# A nanobody against a MazG domain, substitution by substitution

A tryptophan sits among methionines and other aromatic residues on the helical surface of a MazG nucleotide pyrophosphohydrolase domain-containing protein from Erysipelothrix urinaevulpis. Beside this hydrophobic patch runs a band of glutamates and aspartates. The binder examined here is a nanobody. Every structure and every conclusion about binding comes from computational prediction, not measurement.

Target sequence: MMNNTIEIIQSMREKFGWDQTDSIPFLIDALHEEVLELKESLNEFDQAFQDELADVLMYAISIAIDKGYDIEKIIYEKAKKVEKREY

Starting nanobody: QVQLVESGGGLVQAGDSLRLSCAASGRTLILVLMAWFRQAPGKEREFVAAIDWRTGTTYYADSVRGRFTISKDNAKNTVNLRMNSLKSEDTAIYYCAAMKRFSDFDPDNPESYRYWGQGTQVTVSS

In silico complex, binder last:
């Protein structure tokens, strides 16, 4: 589940030294570029869209890892706040 | 998108030198490698050289090692290929290519490269 995903991402980053070289500002800027690539991939093969979505997720999750956040916890708590809103 | 624009191709004689340039623009933060490939008539696209977009580490095909030099100009977002001691066998269309960070990292494999230029012709007469 999420723990396996975190381990896969961090293992890949460590292989290339990116866990040591990438700053939070860099990861945010790269995430922004990748979101634009994802939007453009809507007009491409489904596999291209899946690949861009995976890239977006890997950058976002890397930010959470480097911040020391519990990814499931921050999502759960935020989602619960949103669910309580009334119209 | 990354846009790649090659320049510097032309007709030269065997033994001459030529310098190719590739200007990269757009979303370059997500790149890991810039490379040159070439394709001669009737042949498959062939790896020539690559350079790591961040570290400057270089990779060369055996057929060009010692004759070709790849370099990067960070200020201009360009990658250059200096080709010395050209041979008729070097005649081809030369393509600039860029690899995204989260790719199957294989510098020699054109399938690992997401973005491609239009190519520039190099012709070496004997």
């Amino acid at each position: 589940m999420m723990n396996n995903t975190i381990e896969i991402i961090q293992s890949m980053r460590e292989k290339f030294g990116w866990d040591q070289t990438d700053s939070i500002p860099f990861l945010i800027d790269a995430l922004h570029e990748e979101v634009l690539e994802l939007k453009e991939s809507l007009n491409e093969f489904d596999q291209a869209f899946q690949d861009e979505l995976a890239d977006v997720l890997m950058y976002a999750i890397s930010i959470a890892i480097d911040k020391g956040y519990d990814i499931e916890k921050i999502i759960y708590e935020k989602a619960k706040k949103v669910e309580k809103r009334e119209y | 998108q990354v846009q790649l624009v090659e320049s510097g191709g032309g007709l030269v004689q065997a033994g001459d030198s030529l310098r190719l340039s590739c200007a990269a623009s757009g979303r370059t933060l997500i790149l890991v490698l810039m490379a040159w490939f070439r394709q001669a008539p009737g042949k498959e696209r062939e790896f020539v050289a690559a350079i790591d977009w961040r570290t400057g580490t270089t990779y060369y095909a055996d057929s060009v090692r010692g004759r070709f030099t790849i370099s990067k100009d960070n200020a201009k977002n360009t990658v250059n290929l200096r080709m010395n001691s050209l041979k008729s066998e070097d005649t081809a269309i030369y393509y600039c290519a860029a690899m995204k960070r989260f790719s199957d990292f294989d510098p020699d494999n054109p399938e690992s490269y997401r973005y491609w230029g239009q190519g520039t012709q190099v012709t070496v007469s004997s």

Numbering is sequential along each chain, with no antibody scheme. The tryptophan is the target's W18, and the nanobody's CDR3 meets it with R101 and F102. From the same loop, K100 forms salt bridges with target E34, E52 and D55. CDR1 lies along the helix bearing target E33 and E37, while R54 in CDR2 reaches target D22.

All substitutions are in the nanobody. Each candidate is made from the best design so far, called the reference, and compared with it.

## R101V

Binding after R101V is predicted to be weaker. The CDR3 arginine rests against target W18 and F26 and forms a salt bridge with D22. Valine keeps only the W18 contact, so it probably lacks the reach and charge to serve both the aromatic and the acidic surface. The starting design remains the reference.

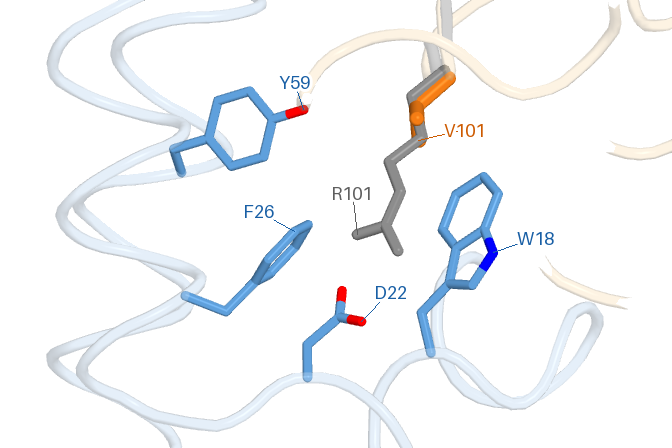
R101V is shown with target W18, D22, F26 and Y59; in the close-ups, old side chains are gray, new ones orange and target residues blue. In every panel, a dashed line is a polar contact in that particular model; the discussion ignores those that don't recur across predictions.

## R27T, L29R and Y115R

This variant's predicted binding is judged about equivalent to the reference's. In CDR1, T27 gives up the arginine's salt bridges with target E37 and E40 and lies against D29. R29 moves to target F26, losing the leucine's backbone hydrogen bond to E33.

In CDR3, however, R115 now pairs with those same target glutamates, E37 and E40. A positive charge supplied from another loop may offset the loss. The reference is unchanged.

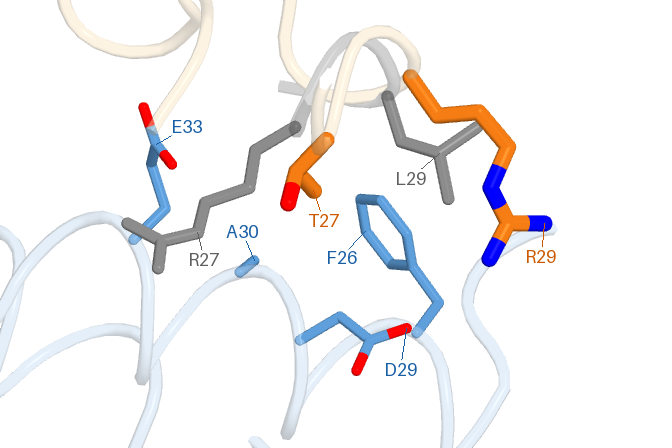
R27T and L29R appear with target F26, D29, A30 and E33, the old binder overlaid on the new pose.

## T28D and R114Y

Applied to the reference, T28D and R114Y strongly disfavor binding in the prediction. T28 in CDR1 only grazes target E33, while R114 in CDR3 pairs with E44 and E52. The variant has no reliable pose from which to read new contacts. Adding an acid and removing a base plausibly suits this acidic surface poorly, and neither change is kept.

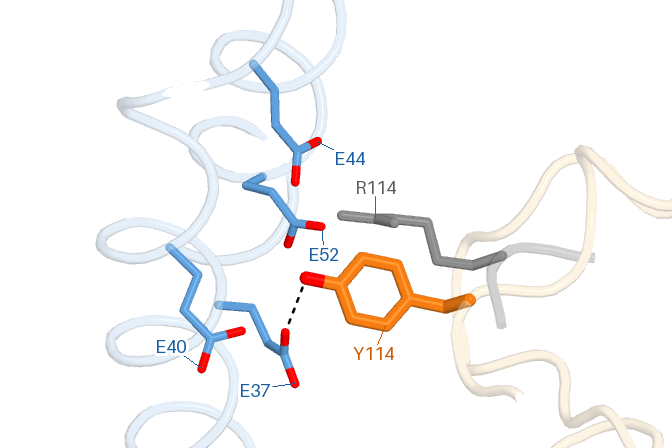
R114Y is shown with target E37, E40, E44 and E52.

## T28V, R54P and R101L

Predicted binding after T28V, R54P and R101L is much weaker, and the model cannot place the nanobody with confidence. Both arginines that paired with target D22 are gone, along with the side chain that hydrogen-bonded to target T21. Proline may also constrain CDR2. The separate effects are unknown, and the reference stands.

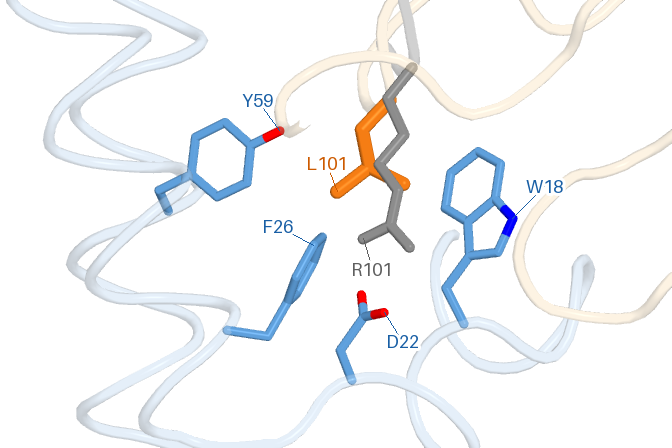
R101L is shown with target W18, D22, F26 and Y59.

## R101L, F102Y and R114E

Set against the reference, this CDR3 variant is predicted to bind less well. Like valine, L101 retains target W18 but loses F26 and D22. Y102 meets the same target residues as the phenylalanine: M12, W18, D55, M58 and Y59. E114 replaces salt bridges with a negative charge close to target E37 and E52. The charge changes are the likelier causes, and all three substitutions are set aside.

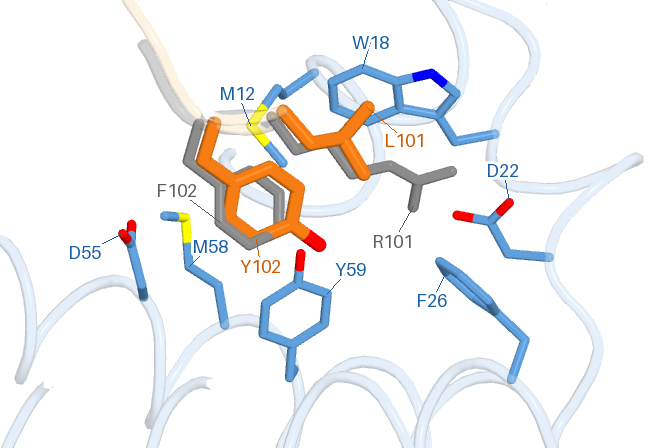
F102Y and R101L appear with target M12, W18, D22, F26, D55, M58 and Y59.

## R27Y, R54T and R101M

Together, R27Y, R54T and R101M are computed to disfavor binding heavily. They remove an arginine from each CDR, and with them the salt bridges these made to target E37, E40 and D22. No dependable pose emerges, so lost charge complementarity is only an inferred cause. The reference stays.

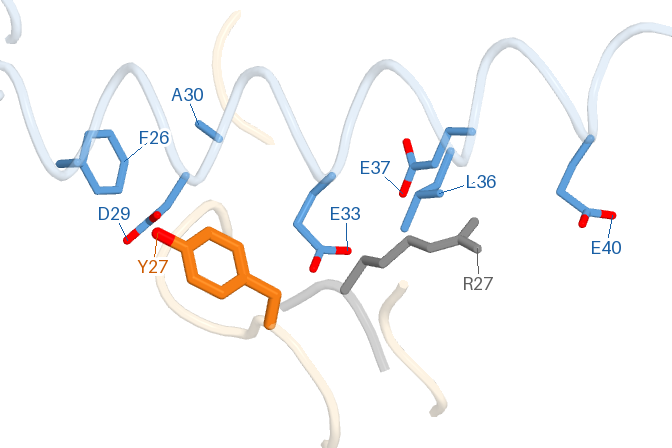
R27Y is shown with target F26, D29, A30, E33, L36, E37 and E40.

## R27M, R114Y and Y115L

Binding after R27M, R114Y and Y115L is expected to be weaker. M27 leaves target E37 and E40 to lie against F26, D29 and A30. Y114 trades its predecessor's salt bridges for packing against target E37, and L115 loses the tyrosine's hydrogen bond to that glutamate.

The nanobody's Q1 and L29 also lose backbone hydrogen bonds. Nonpolar contact seems a poor exchange for polar pairing along this helix, and the candidate is dropped.

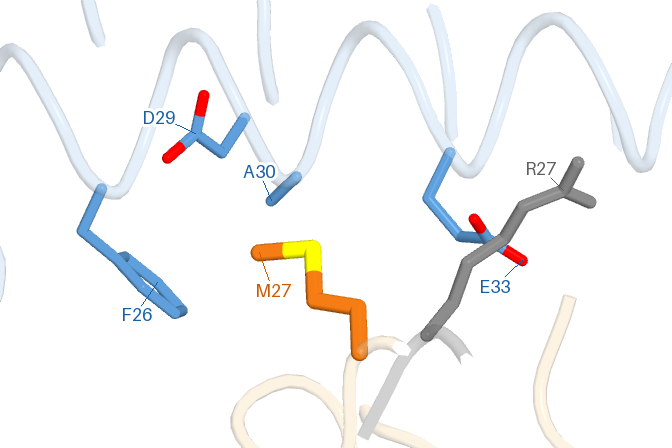
R27M appears with target F26, D29, A30 and E33, the old binder overlaid on the new pose.

## T28N and R101I

Compared with the reference, the T28N and R101I variant is predicted to bind far worse, and its placement is uncertain. Isoleucine, like valine, cannot form a salt bridge with target D22. The old contacts do not explain why the drop is so large, and the asparagine in CDR1 may contribute. Neither substitution is retained.

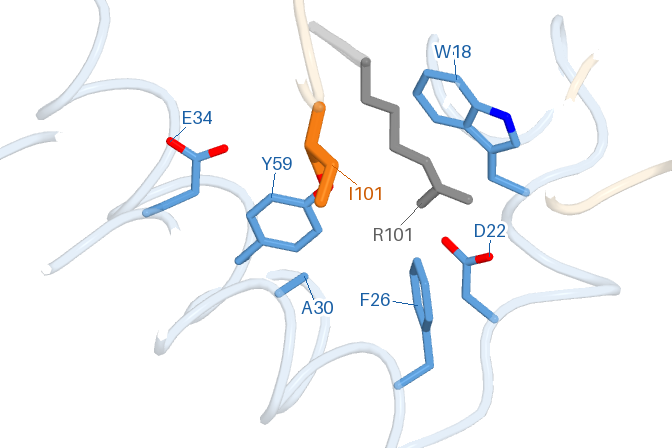
R101I is shown with target W18, D22, F26, A30, E34 and Y59.

## T55F and F102W

Applied to the reference, T55F and F102W favor predicted binding. In CDR2, F55 rests against target T21, where threonine had no lasting contact. In CDR3, W102 keeps the phenylalanine's contacts with target M12, W18, D55, M58 and Y59 and also reaches R13.

The larger indole may fill this largely hydrophobic pocket more completely, though this candidate alone cannot apportion the gain. It becomes the reference.

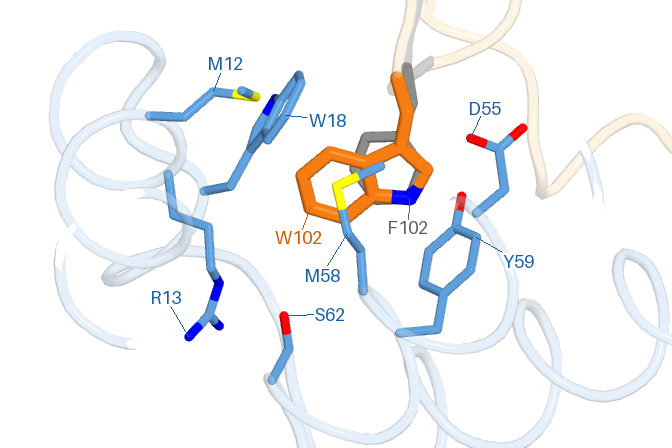
F102W is shown with target M12, R13, W18, D55, M58, Y59 and S62.

## L29A, R54I and W102F

Modelled binding after L29A, R54I and W102F is weaker. Alanine in CDR1 keeps target F26 but loses D29 and E33. I54 gives up the arginine's bonds to target T21 and D22 and settles against F16 and W18, while F102 no longer reaches R13. The whole pose shifts, so the loss cannot be assigned to one position. The reference is retained.

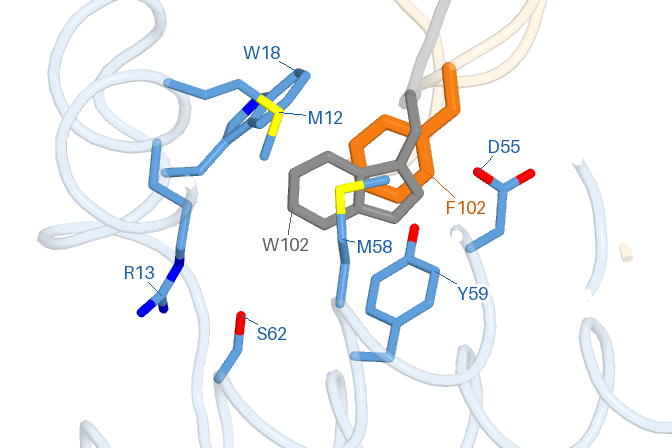
W102F is shown with target M12, R13, W18, D55, M58, Y59 and S62.

## I30K and R101F

The I30K and R101F variant is judged far worse than the reference in predicted binding. K30 in CDR1 gains a salt bridge with target E37 but loses the isoleucine's packing against A30 and E34. F101 touches target W18 and Y59 but loses F26 and D22, and hydrogen bonds from the nanobody's R54 and Y115 disappear.

A new salt bridge evidently need not make up for lost packing and pairing elsewhere. Both changes are discarded.

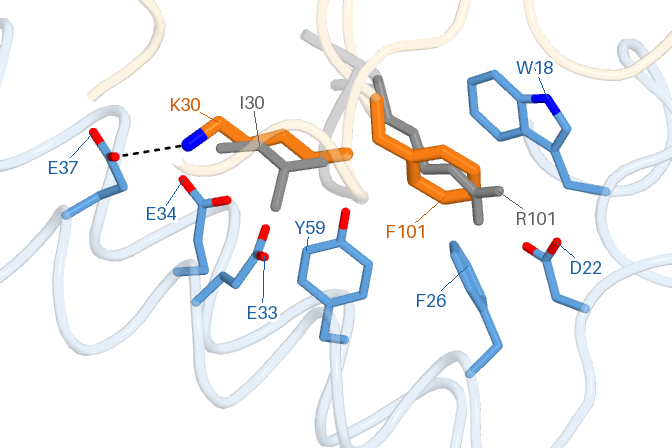
R101F and I30K appear with target W18, D22, F26, E33, E34, E37 and Y59.

## T28M

On its own, T28M favors binding in the prediction. Where threonine only brushed target E33, M28 makes a backbone hydrogen bond to it, although the nanobody's R54 loses its bond to the T21 backbone. Since the new contact does not use the methionine side chain, the benefit may come from how CDR1 settles against the helix. M28 joins the reference.

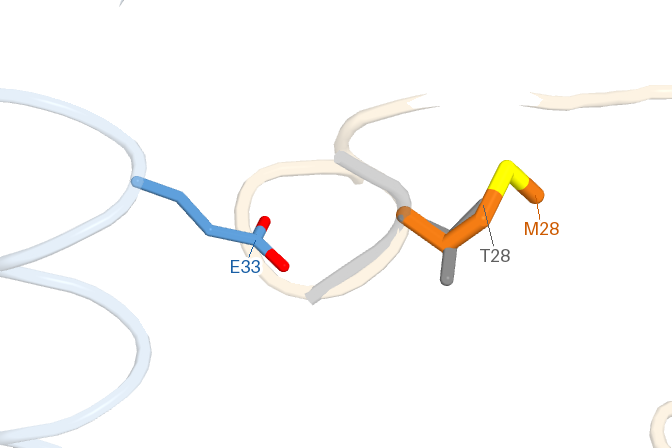
T28M is shown with target E33.

## M28T, W102F and S112N

Binding after M28T, W102F and S112N is computed to be weaker. The two reversions remove the backbone bond from position 28 to target E33 and the contact from position 102 to target R13. Neither serine nor asparagine at CDR3 position 112 holds a stable contact. The result is consistent with M28 and W102 being useful, and the reference keeps both.

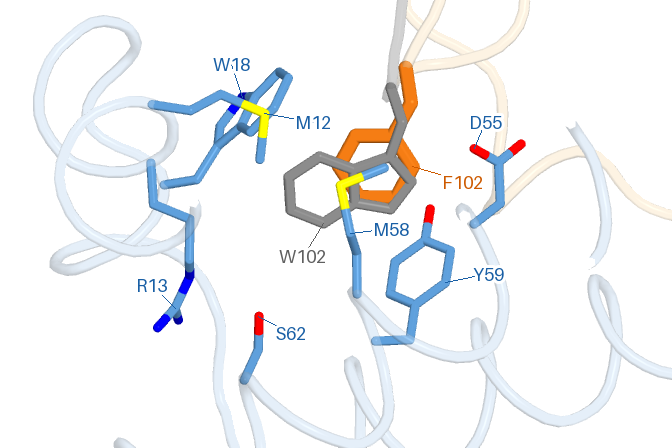
W102F is shown with target M12, R13, W18, D55, M58, Y59 and S62.

## F55Q

Weighed against the reference, F55Q has roughly equivalent predicted binding. The phenylalanine's contact with target T21 gives way to a hydrogen bond from glutamine to the backbone of target F16. Either the two interactions are of similar worth or neither matters much. The reference keeps F55.

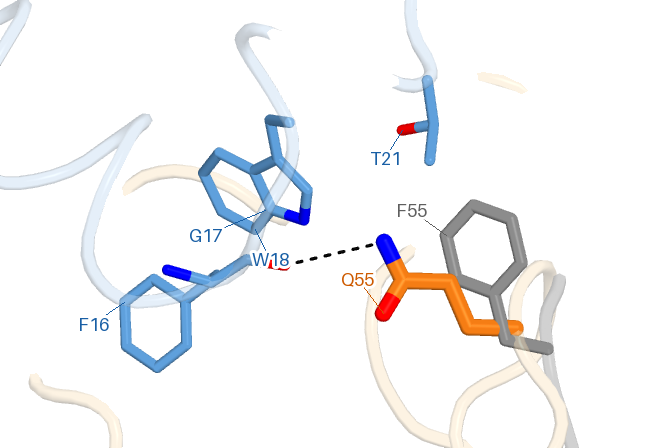
F55Q is shown with target F16, G17, W18 and T21.

## F55G

Applied to the reference, F55G is close to neutral for predicted binding. Glycine loses the contact with target T21 and makes no steady replacement. The ring therefore seems to contribute little, which points to F102W as the main source of the gain it shared with T55F. The reference again keeps F55.

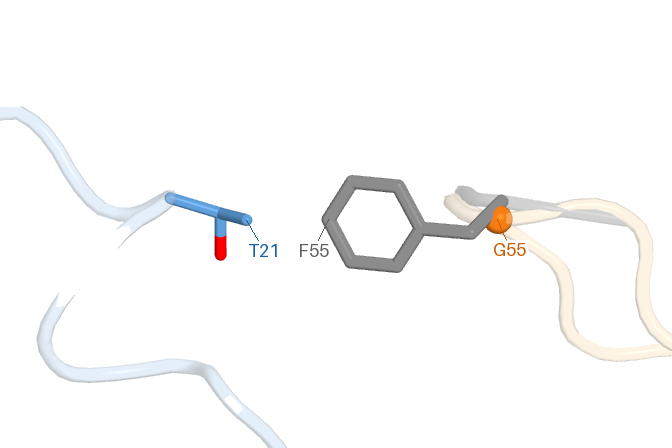
F55G is shown with target T21.

## F55T, F105E and R114Y

Predicted binding after F55T, F105E and R114Y is weaker. T55 loses contact with target T21, and in CDR3, E105 loses the phenylalanine's packing against target F16. Y114 reduces a salt bridge with target E44 to a hydrogen bond. The nanobody's M28 also loses its bond to E33, although W102 gains contact with target I9.

Given the tolerance of position 55, the CDR3 changes are the likelier causes. None is carried forward.

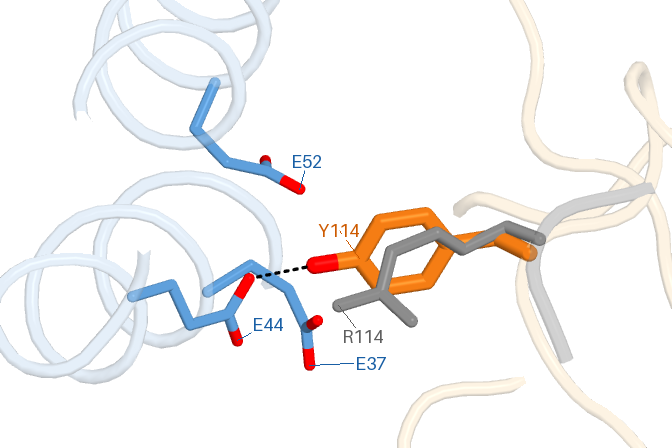
R114Y is shown with target E37, E44 and E52.

## R101K, F105M and S112N

Compared with the reference, this variant is predicted to bind better. K101 gives up target F26 but preserves the packing against W18 and Y59 and the salt bridge with D22. Unlike the uncharged replacements, lysine offers both a hydrocarbon stem and a positive tip.

The flexible M105 touches target W18 as well as F16, N112 remains without a steady contact, and the nanobody's R54 regains its bond to the target's T21 backbone. No single substitution can be credited, and all three enter the reference.

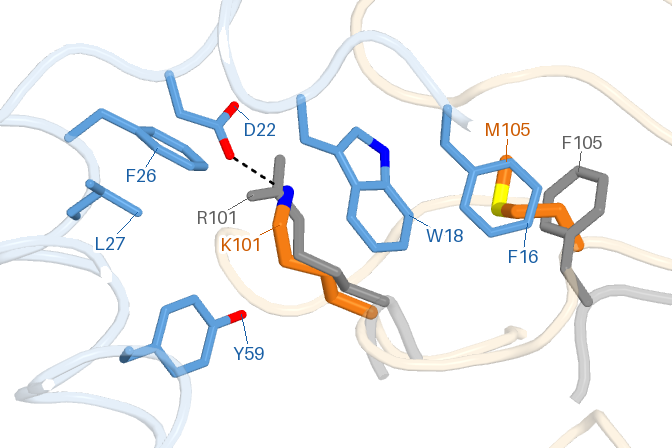
R101K and F105M appear with target F16, W18, D22, F26, L27 and Y59.

## The resulting design

The best design overall carries T28M, T55F, R101K, F102W, F105M and S112N. It is predicted to bind far better than the starting nanobody, with a confidently modelled interface.

Final nanobody: QVQLVESGGGLVQAGDSLRLSCAASGRMLILVLMAWFRQAPGKEREFVAAIDWRFGTTYYADSVRGRFTISKDNAKNTVNLRMNSLKSEDTAIYYCAAMKKWSDMDPDNPENYRYWGQGTQVTVSS

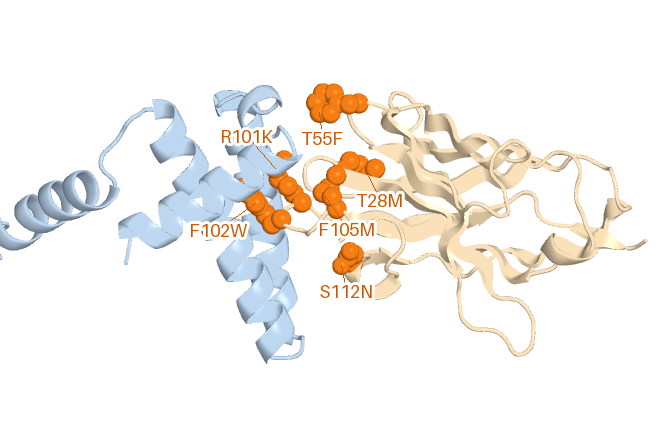
The final complex shows the target in pale blue, the binder in pale orange and side chains that differ from the start as orange spheres.

## What this target asks of a binder

The predictions favor a large aromatic at binder position 102, preferably tryptophan, in the pocket formed by target M12, R13, W18, D55, M58 and Y59. Position 101 appears to need a long, positive side chain that can lie against target W18 and pair with D22. Every candidate with an uncharged residue there fares worse, though only valine is tested alone. A hydrophobic residue at 105 suits target F16 and W18.

Around this patch, the models favor positive charges facing the target's acids: binder R54 at D22, R27 at E37 and E40, and R114 at E44. Binder K100, never varied, pairs with target E34, E52 and D55.

In CDR1, L29 and I30 supply packing and backbone hydrogen bonds to target E33. Methionine is favored over threonine at 28, although its own bond to E33 is not evident in the final model. Position 55 tolerates phenylalanine, glutamine or glycine, and 112 shows no steady contact.

The predictions argue against placing acids near the target's glutamates, removing salt bridges without replacing them, and giving up close CDR1 packing merely to add a charge.